Engineer: How does a nanobody hold a surface that mixes small nonpolar side chains and exposed backbone with charges of both signs? That is the problem at this site on the bacterial acyl-CoA thioester hydrolase YbgC.

The target sequence is MLETLTPIRVRYAETDAMGIVHHAVYPVWMELGRSEFLRAQGQGYSEWEAQGIFMSVGELKVRYRSPARYDELVQVRTWLKEAGRRRVVFGYEVTRDGQRLAEGESIHIVTGPDGRARVLPDALLAQVAGAVRS

The starting nanobody is EVQLLESGGGEVQPGGSLRLSCAASGFTLGDYTMSWYRQAPGKQREWVSVITADGVIDYAESVKGRFTISRDNAKNTLYLQMSSLRAEDTAVYYCTSVTNDDEDPDELSDYWGQGTLVTVKP

Predicted complex (target, then binder):
Amino acid sequence: MLETLTPIRVRYAETDAMGIVHHAVYPVWMELGRSEFLRAQGQGYSEWEAQGIFMSVGELKVRYRSPARYDELVQVRTWLKEAGRRRVVFGYEVTRDGQRLAEGESIHIVTGPDGRARVLPDALLAQVAGAVRS
Amino acid sequence: EVQLLESGGGEVQPGGSLRLSCAASGFTLGDYTMSWYRQAPGKQREWVSVITADGVIDYAESVKGRFTISRDNAKNTLYLQMSSLRAEDTAVYYCTSVTNDDEDPDELSDYWGQGTLVTVKP
């Protein structure tokens, strides 16, 4: 079981006039969490891409529970729900001081640089398969 | 029945060396992608090294140049030679394999040993 906690200090530009984080910001935070998760596995997104392997977002779900506000410290908890040769599924939880603010899931299709479907090489699959939360 | 059994862990001084072994039974180790993972106390497990069936080898950046993965197909055994050990290498080390179901290539199955403890004294 492997997860990462990615701290984010909410920026002024991420909020509306009422100081509440815009809903479209959460996917950006989740992308950061996903990037840090892969880096923690030993090879980040750039190393995967150098091998011709891309993870294209096929589906993203976000459920909003409570707002985040300017200057709050939030945590993005990121984990791997599934890892297969053709697709990868991430889970996300955004918290503040242990309170859940949002949760989400993203489904990624393994592709090459041309956007066509590819199969994860065994070496990369082995790197992430042990991190899947069952 | 597939089994993976790690051995060779123990206590060592900083700068020391250990060789971990992983005896496989119930399958031919050389036909599969094999990995080492480790989990330090109070930490989450992390990938250490891989050797594929066709001999591609890779390492986590934190162990490159200090650890060497290998296998002996005649003994059906995977190895991890560890040198220049540091306190941060203290962990339980796991041998793993990642296989696909031939009838459903999109399903993963993996096998894990119970682990062997490596302690590098402070």
């Amino acid at each position: 079981m492997l997860e990462t906690l990615t701290p984010i200090r909410v920026r002024y530009a991420e909020t509306d006039a009422m100081g509440i984080v815009h809903h479209a910001v959460y996917p950006v935070w989740m992308e950061l969490g996903r990037s840090e998760f892969l880096r923690a596995q030993g090879q980040g997104y750039s190393e995967w891409e150098a091998q011709g392997i891309f993870m294209s977002v096929g589906e993203l779900k976000v459920r909003y529970r409570s707002p985040a506000r300017y200057d709050e410290l939030v945590q993005v908890r990121t984990w791997l729900k599934e890892a297969g040769r053709r697709r990868v599924v991430f889970g996300y939880e955004v918290t503040r001081d242990g309170q859940r603010l949002a949760e989400g899931e993203s489904i990624h299709i393994v592709t090459g640089p041309d956007g066509r479907a590819r199969v994860l090489p065994d070496a990369l699959l082995a790197q992430v398969a042990g991190a899947v939360r069952s | 029945e597939v089994q993976l059994l790690e051995s060779g862990g123990g206590e060592v001084q900083p700068g020391g060396s250990l060789r971990l072994s992983c005896a496989a039974s119930g399958f031919t180790l050389g036909d599969y992608t094999m990995s080492w993972y480790r989990q330090a106390p109070g930490k989450q497990r992390e990938w250490v090294s891989v050797i594929t069936a066709d001999g591609v080898i890779d390492y986590a950046e934190s162990v490159k140049g200090r650890f060497t993965i290998s296998r002996d197909n005649a003994k059906n055994t995977l190895y991890l030679q560890m040198s220049s050990l540091r306190a941060e290498d203290t962990a339980v080390y796991y041998c793993t394999s990642v296989t696909n179901d031939d009838e459903d290539p999109d399903e993963l199955s993996d096998y894990w040993g119970q682990g062997t403890l490596v302690t590098v004294k402070p």

Analyst: Every structure and binding effect here is a prediction, and none is measured. Numbering is sequential along each chain, rather than by an antibody scheme. The starting binder lays framework and CDR residues along the target helix from Asp122 to Gly130, while CDR3 also reaches the target loop carrying Arg85 and Arg86.

Engineer: What comes of Thr33Asn with Ser35His, both in the binder's CDR1?

Analyst: The pair is computed to be strongly unfavorable, so the start remains the working design. Binder Thr33 packs against target Asp122 and hydrogen-bonds to it, while binder Ser35 just grazes target Ala126. The variant has no reliable pose, and this design cannot separate the two mutations.

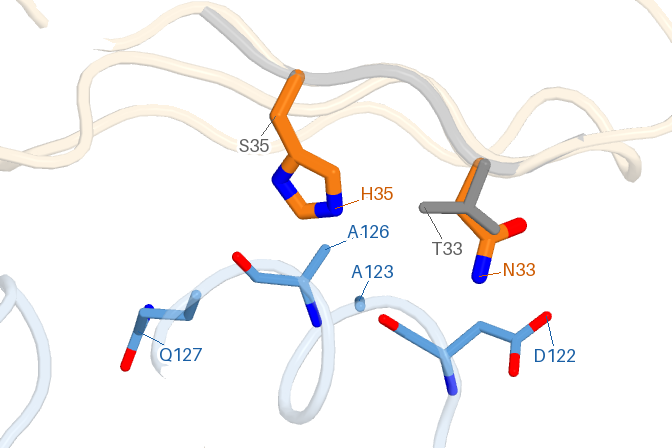
Thr33Asn and Ser35His are laid onto the earlier pose near target Asp122 and Ala126, with old side chains gray, new ones orange and target residues blue. Throughout, dashed lines are the polar contacts of just the one model drawn; a bond that most other predictions lack is treated as absent in the text.

Engineer: And Asp110Leu, in CDR3?

Analyst: It is computed to be favorable and enters the working design. The aspartate hardly reaches target Ala129, whereas leucine packs against it, and a hydrocarbon plausibly suits that methyl group better than a carboxylate does. Packing against target Arg85 also passes from binder Asn100 to binder Leu108.

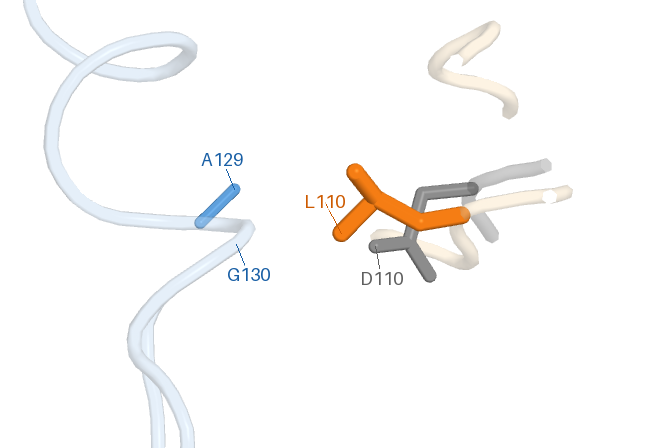
Asp110Leu is shown beside target Ala129 and Gly130.

Engineer: What about Val98Leu with Glu107Ile, in the same loop?

Analyst: Together they are computed to be favorable, and both carry forward. Neither old residue has a steady target contact in the working design. Now binder Leu98 meets target Asp122, binder Ile107 rests on target Glu82, and binder Leu108 gains a backbone hydrogen bond with target Ala83. Removing a negative charge near that glutamate may help, but neither mutation can take sole credit.

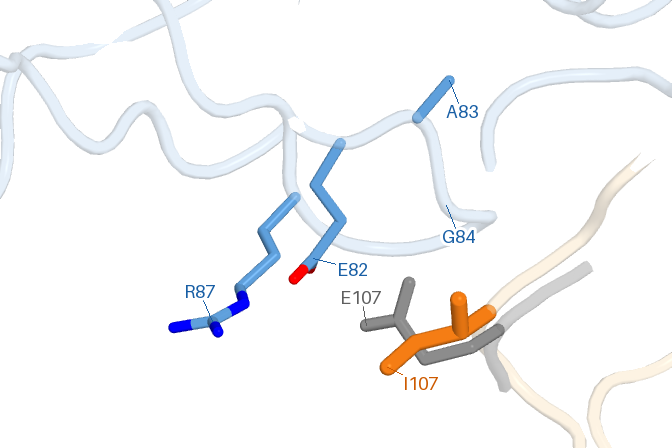
Glu107Ile is shown with target Glu82, Ala83, Gly84 and Arg87.

Engineer: How does Leu110Val fare?

Analyst: It is computed to be about neutral, and leucine stays. Valine keeps the contact with target Ala129 but not Gly130, and several other CDR3 contacts drop away. The position seems to tolerate a shorter nonpolar group, though the contacts do not explain why those losses cost so little.

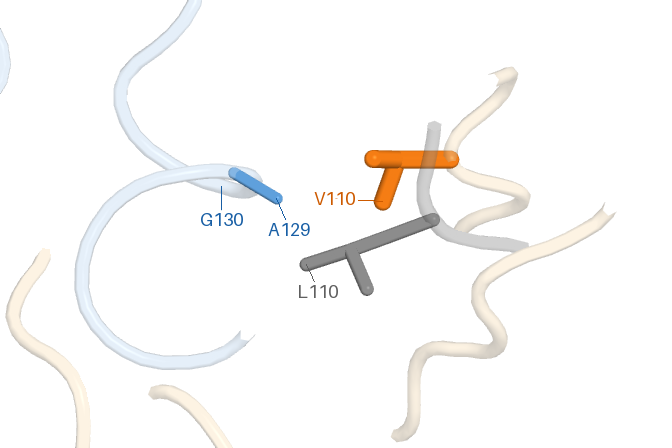
Leu110Val is shown next to target Ala129 and Gly130.

Engineer: What does Thr33Asn do alone?

Analyst: The computed effect is strongly unfavorable, so threonine stays. In place of a complex with threonine against target Asp122, there is no dependable pose. This mutation is thus damaging without Ser35His, perhaps because asparagine differs in shape and places its polar group farther out.

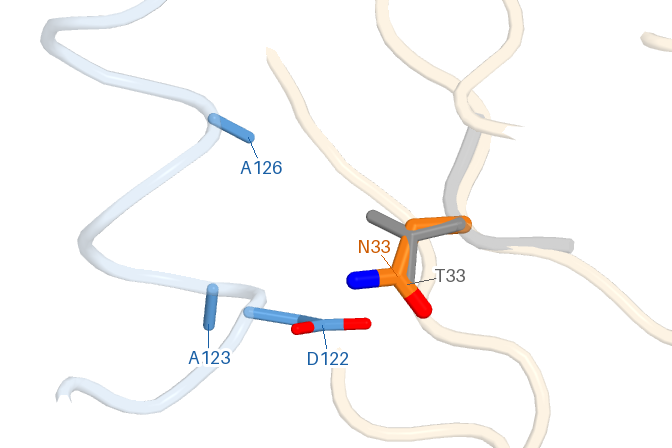
Thr33Asn is laid onto the earlier pose near target Asp122, Ala123 and Ala126.

Engineer: And Val50Tyr, in CDR2?

Analyst: That is computed to be highly unfavorable and is dropped. Valine sits against Ala123 and Ala126 on the target helix. Alanines let a partner come close, so there may be no room for an aromatic ring, although the variant gives no trustworthy pose to confirm it.

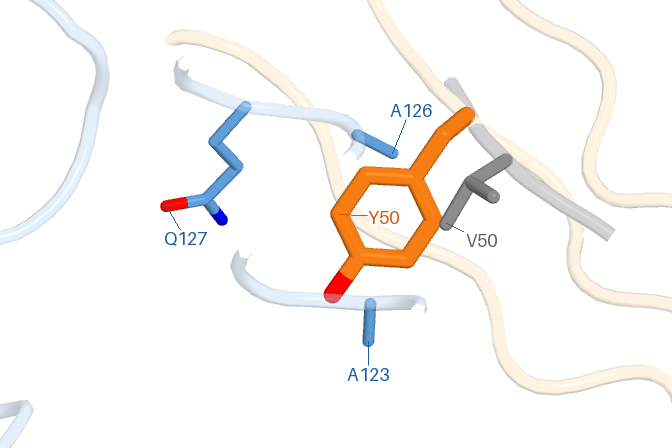
Val50Tyr is shown with target Ala123, Ala126 and Gln127.

Engineer: Suppose Thr33Asn comes with Ile107Phe in CDR3?

Analyst: The combination is computed to be strongly unfavorable, and neither is kept. The old residues touch target Asp122 and Glu82 respectively, but the new ones cannot be placed reliably. Since Thr33Asn does comparable harm alone, this says little about phenylalanine.

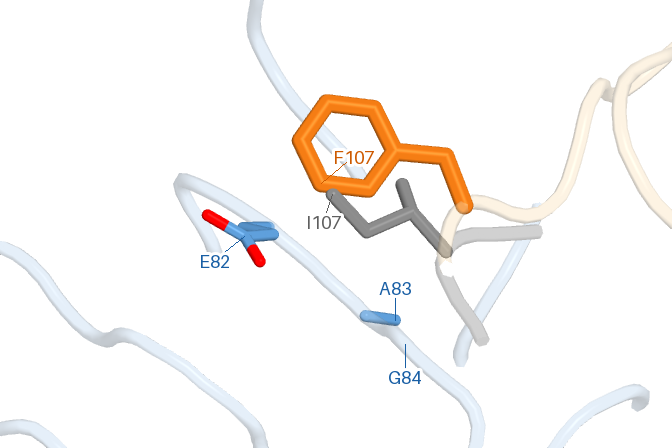
Ile107Phe is shown near target Glu82, Ala83 and Gly84.

Engineer: What of Val50Ile with Asp58Glu, both in CDR2?

Analyst: This design is computed to be very unfavorable, leaving the working design unchanged. Binder Val50 normally meets the two target alanines, and binder Asp58 hydrogen-bonds to target Gln43. Each mutation adds just one carbon, yet no convincing pose remains, suggesting that at least one position is tightly constrained.

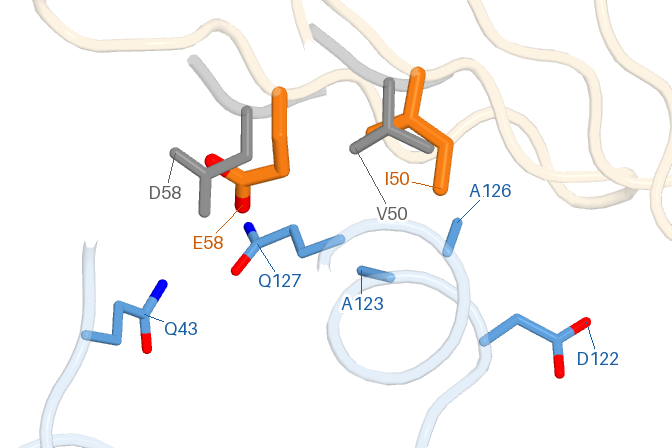
Val50Ile and Asp58Glu are shown with target Gln43, Ala123, Ala126 and Gln127.

Engineer: Back in CDR3, what does Leu98Ala do?

Analyst: Alanine is computed to be favorable and joins the working design. It makes no steady target contact itself. Target Asp122 loses both the leucine and binder Thr33, and the backbone bond to target Ala83 goes too. In exchange, binder Glu61 gains a backbone hydrogen bond with target Gly42, binder Asp106 packs against target Arg85, and binder Leu108 reaches target Ala129.

A smaller side chain may let the binder settle differently. The result also suggests that the harm from Thr33Asn involves more than a lost hydrogen bond.

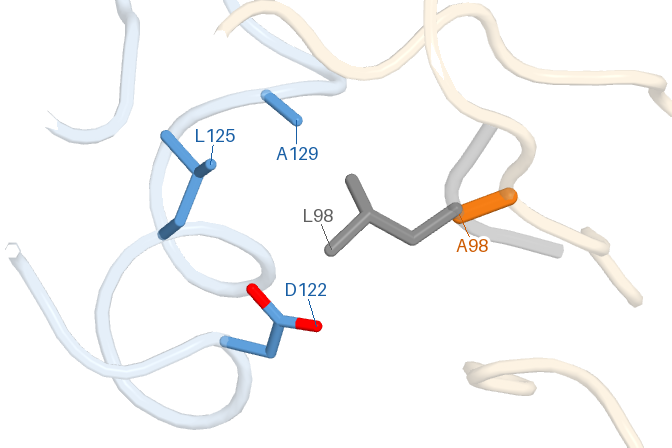
Leu98Ala is shown with target Asp122, Leu125 and Ala129.

Engineer: How about Thr52Gly in CDR2 with Ile107Leu in CDR3?

Analyst: They are computed to be unfavorable and are set aside. Threonine lies against target Asp122 and Ala123, contacts that glycine gives up, while leucine still touches target Glu82 as isoleucine does. Lost packing on the helix is a plausible cause, but neither mutation is isolated.

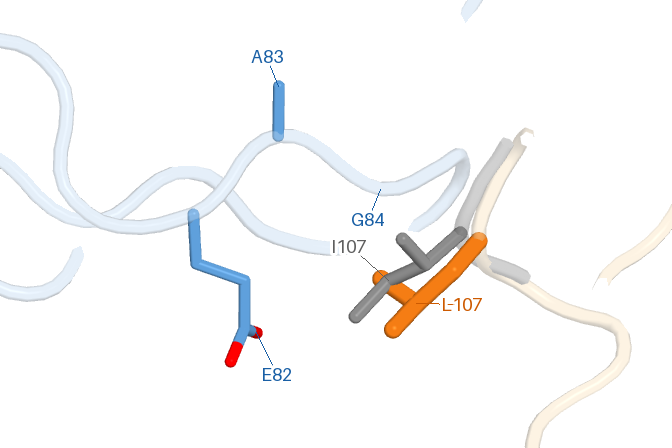
Ile107Leu is shown beside target Glu82, Ala83 and Gly84.

Engineer: What happens with Thr33Tyr and Asp106Tyr, in CDR1 and CDR3?

Analyst: The two tyrosines are computed to be strongly unfavorable and are not kept. Binder Tyr33 packs against target Asp122 and Ala126, which threonine now only brushes. Binder Tyr106 keeps the backbone bond to target Arg85 and adds contact with target Val119, but a hydrogen bond replaces aspartate's salt bridge to target Arg86. Contacts with target Gly42 and Glu82 also disappear. The added packing apparently cannot repay these losses.

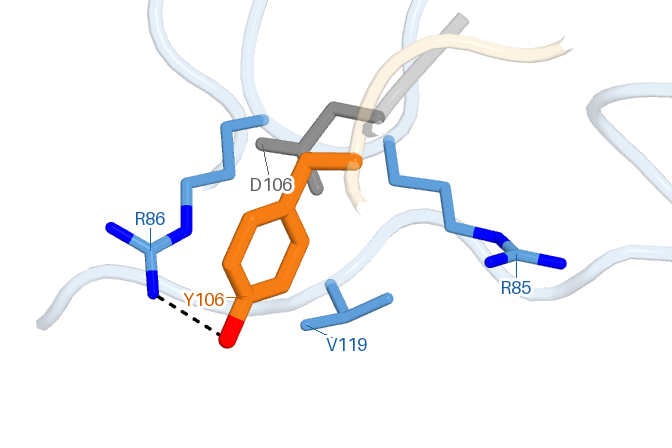
Asp106Tyr is shown with target Arg85, Arg86 and Val119.

Engineer: And Leu108Val, in CDR3?

Analyst: It is computed to be unfavorable, so leucine remains. Leucine spans target Leu125 and Ala129. Valine keeps only the first, while gaining contact with target Arg85 and a backbone bond to target Ala83. The framework also loses its hold on target Gly42. The longer side chain may seat the binder better across the helix.

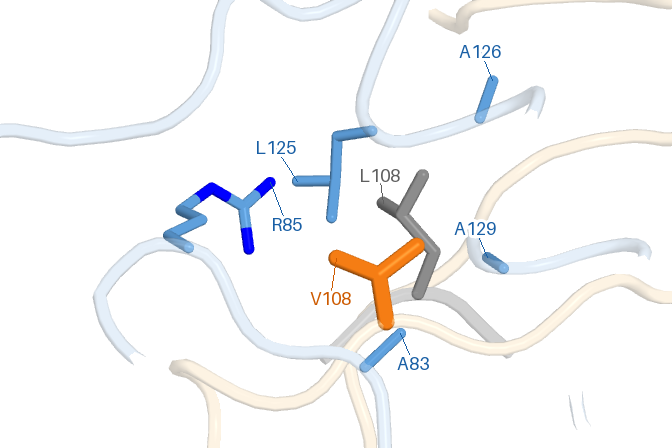
Leu108Val is shown among target Ala83, Arg85, Leu125 and Ala129.

Engineer: What about Asp106Pro with Leu110Val?

Analyst: The computed result is strongly unfavorable, and neither carries forward. No reliable pose emerges. Leu110Val is neutral in an earlier background, where it still touches target Ala129, so suspicion falls on proline. It lacks the charge to pair with target Arg86, and its constrained backbone, with no amide hydrogen, could disrupt the bond to target Arg85.

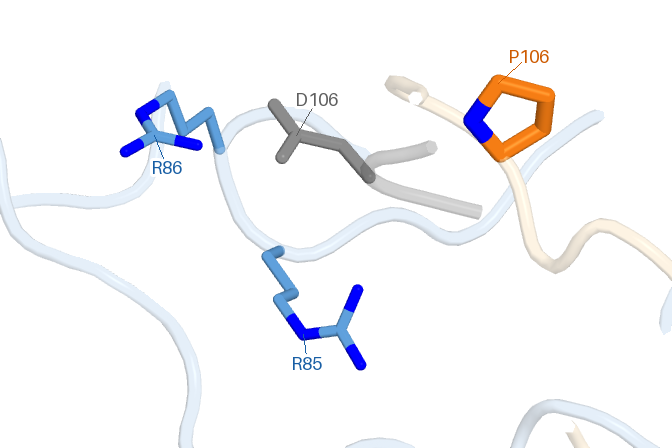
Asp106Pro is laid onto the earlier pose beside target Arg85 and Arg86.

Engineer: And Asp106Trp by itself?

Analyst: Tryptophan is computed to be highly unfavorable, and aspartate stays. The backbone bond to target Arg85 and packing against target Arg86 survive, but the salt bridge and the packing against Arg85 do not. That points to a need for negative charge, though bulk may contribute, since contacts with target Gly42 and Ala129 are also lost.

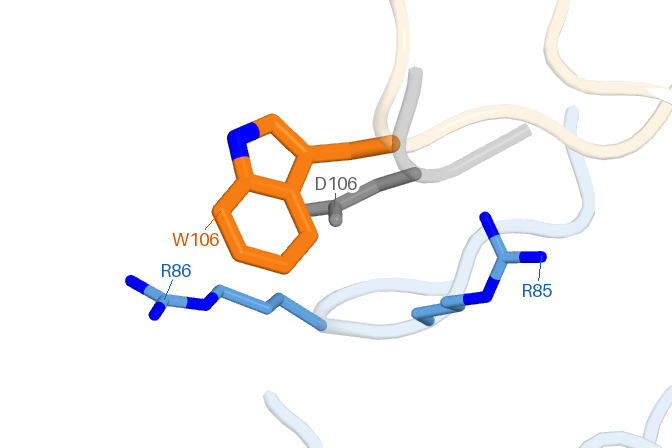
Asp106Trp is shown with target Arg85 and Arg86.

Engineer: What does Asp58Glu do alone?

Analyst: It is computed to make little difference and is not adopted. Glutamate preserves the hydrogen bond to target Gln43 and adds some packing there. This tolerance implicates Val50Ile in the earlier pair, although the working design has since changed at binder position 98.

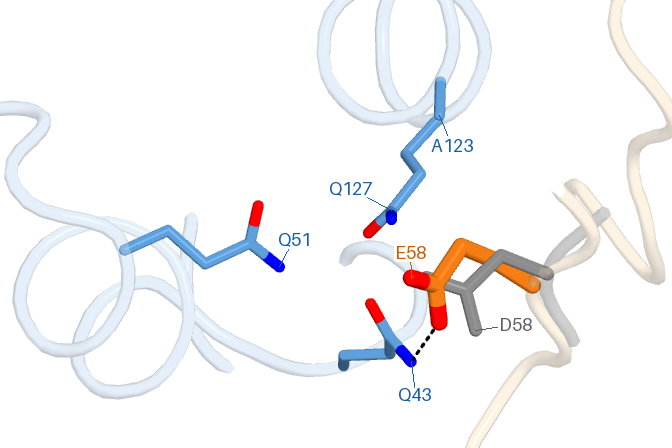
Asp58Glu is shown with target Gln43, Gln51, Ala123 and Gln127.

Engineer: And the same exchange in CDR3, Asp106Glu?

Analyst: Here it is computed to be unfavorable, so aspartate is retained. Glutamate keeps the salt bridge to target Arg86 and the backbone bond to target Arg85, which may be why it costs less than tryptophan. However, it no longer packs against Arg85, and binder Leu108 leaves target Ala129. Length seems to matter along with charge.

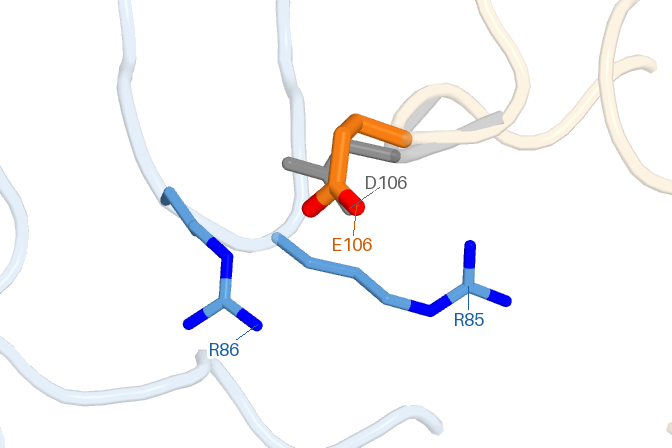
Asp106Glu is shown beside target Arg85 and Arg86.

Engineer: Which design is best overall?

Analyst: The one carrying Val98Ala, Glu107Ile and Asp110Leu relative to the start. It is computed to be far more favorable than the start, with moderate confidence in the predicted interface.

Its sequence is EVQLLESGGGEVQPGGSLRLSCAASGFTLGDYTMSWYRQAPGKQREWVSVITADGVIDYAESVKGRFTISRDNAKNTLYLQMSSLRAEDTAVYYCTSATNDDEDPDILSLYWGQGTLVTVKP

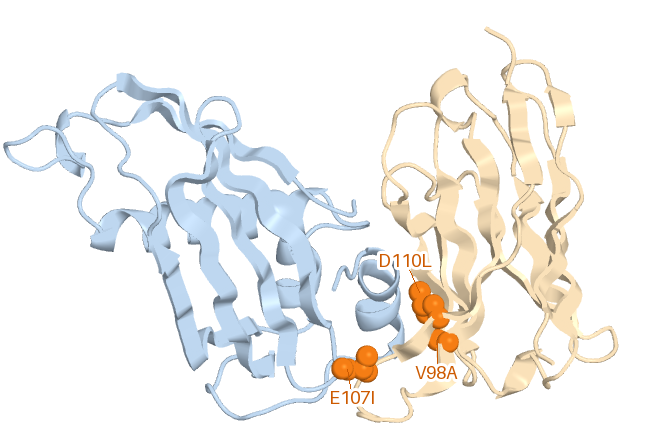
The final complex is shown with the target pale blue, the binder pale orange and the side chains that differ from the start as orange spheres.

Engineer: So what does this target want from a binder?

Analyst: The predictions favor aliphatic side chains along the target helix: binder Val50 against target Ala123 and Ala126, binder Leu108 across target Leu125 and Ala129, and leucine or valine at binder position 110. At the target's arginine loop they favor a short acid, binder Asp106. Alanine is preferred to leucine at binder position 98, and either acid serves at 58. Binder Thr52 and Ile107 also fit, though their evidence comes from paired mutations. Around these, the binder's framework residues Tyr37, Gln44, Arg45 and Glu61 hydrogen-bond to target backbone.

On the binder, the predictions disfavor asparagine at 33, tyrosine and probably even isoleucine at 50, shortening to valine at 108, and a longer or uncharged side chain at 106.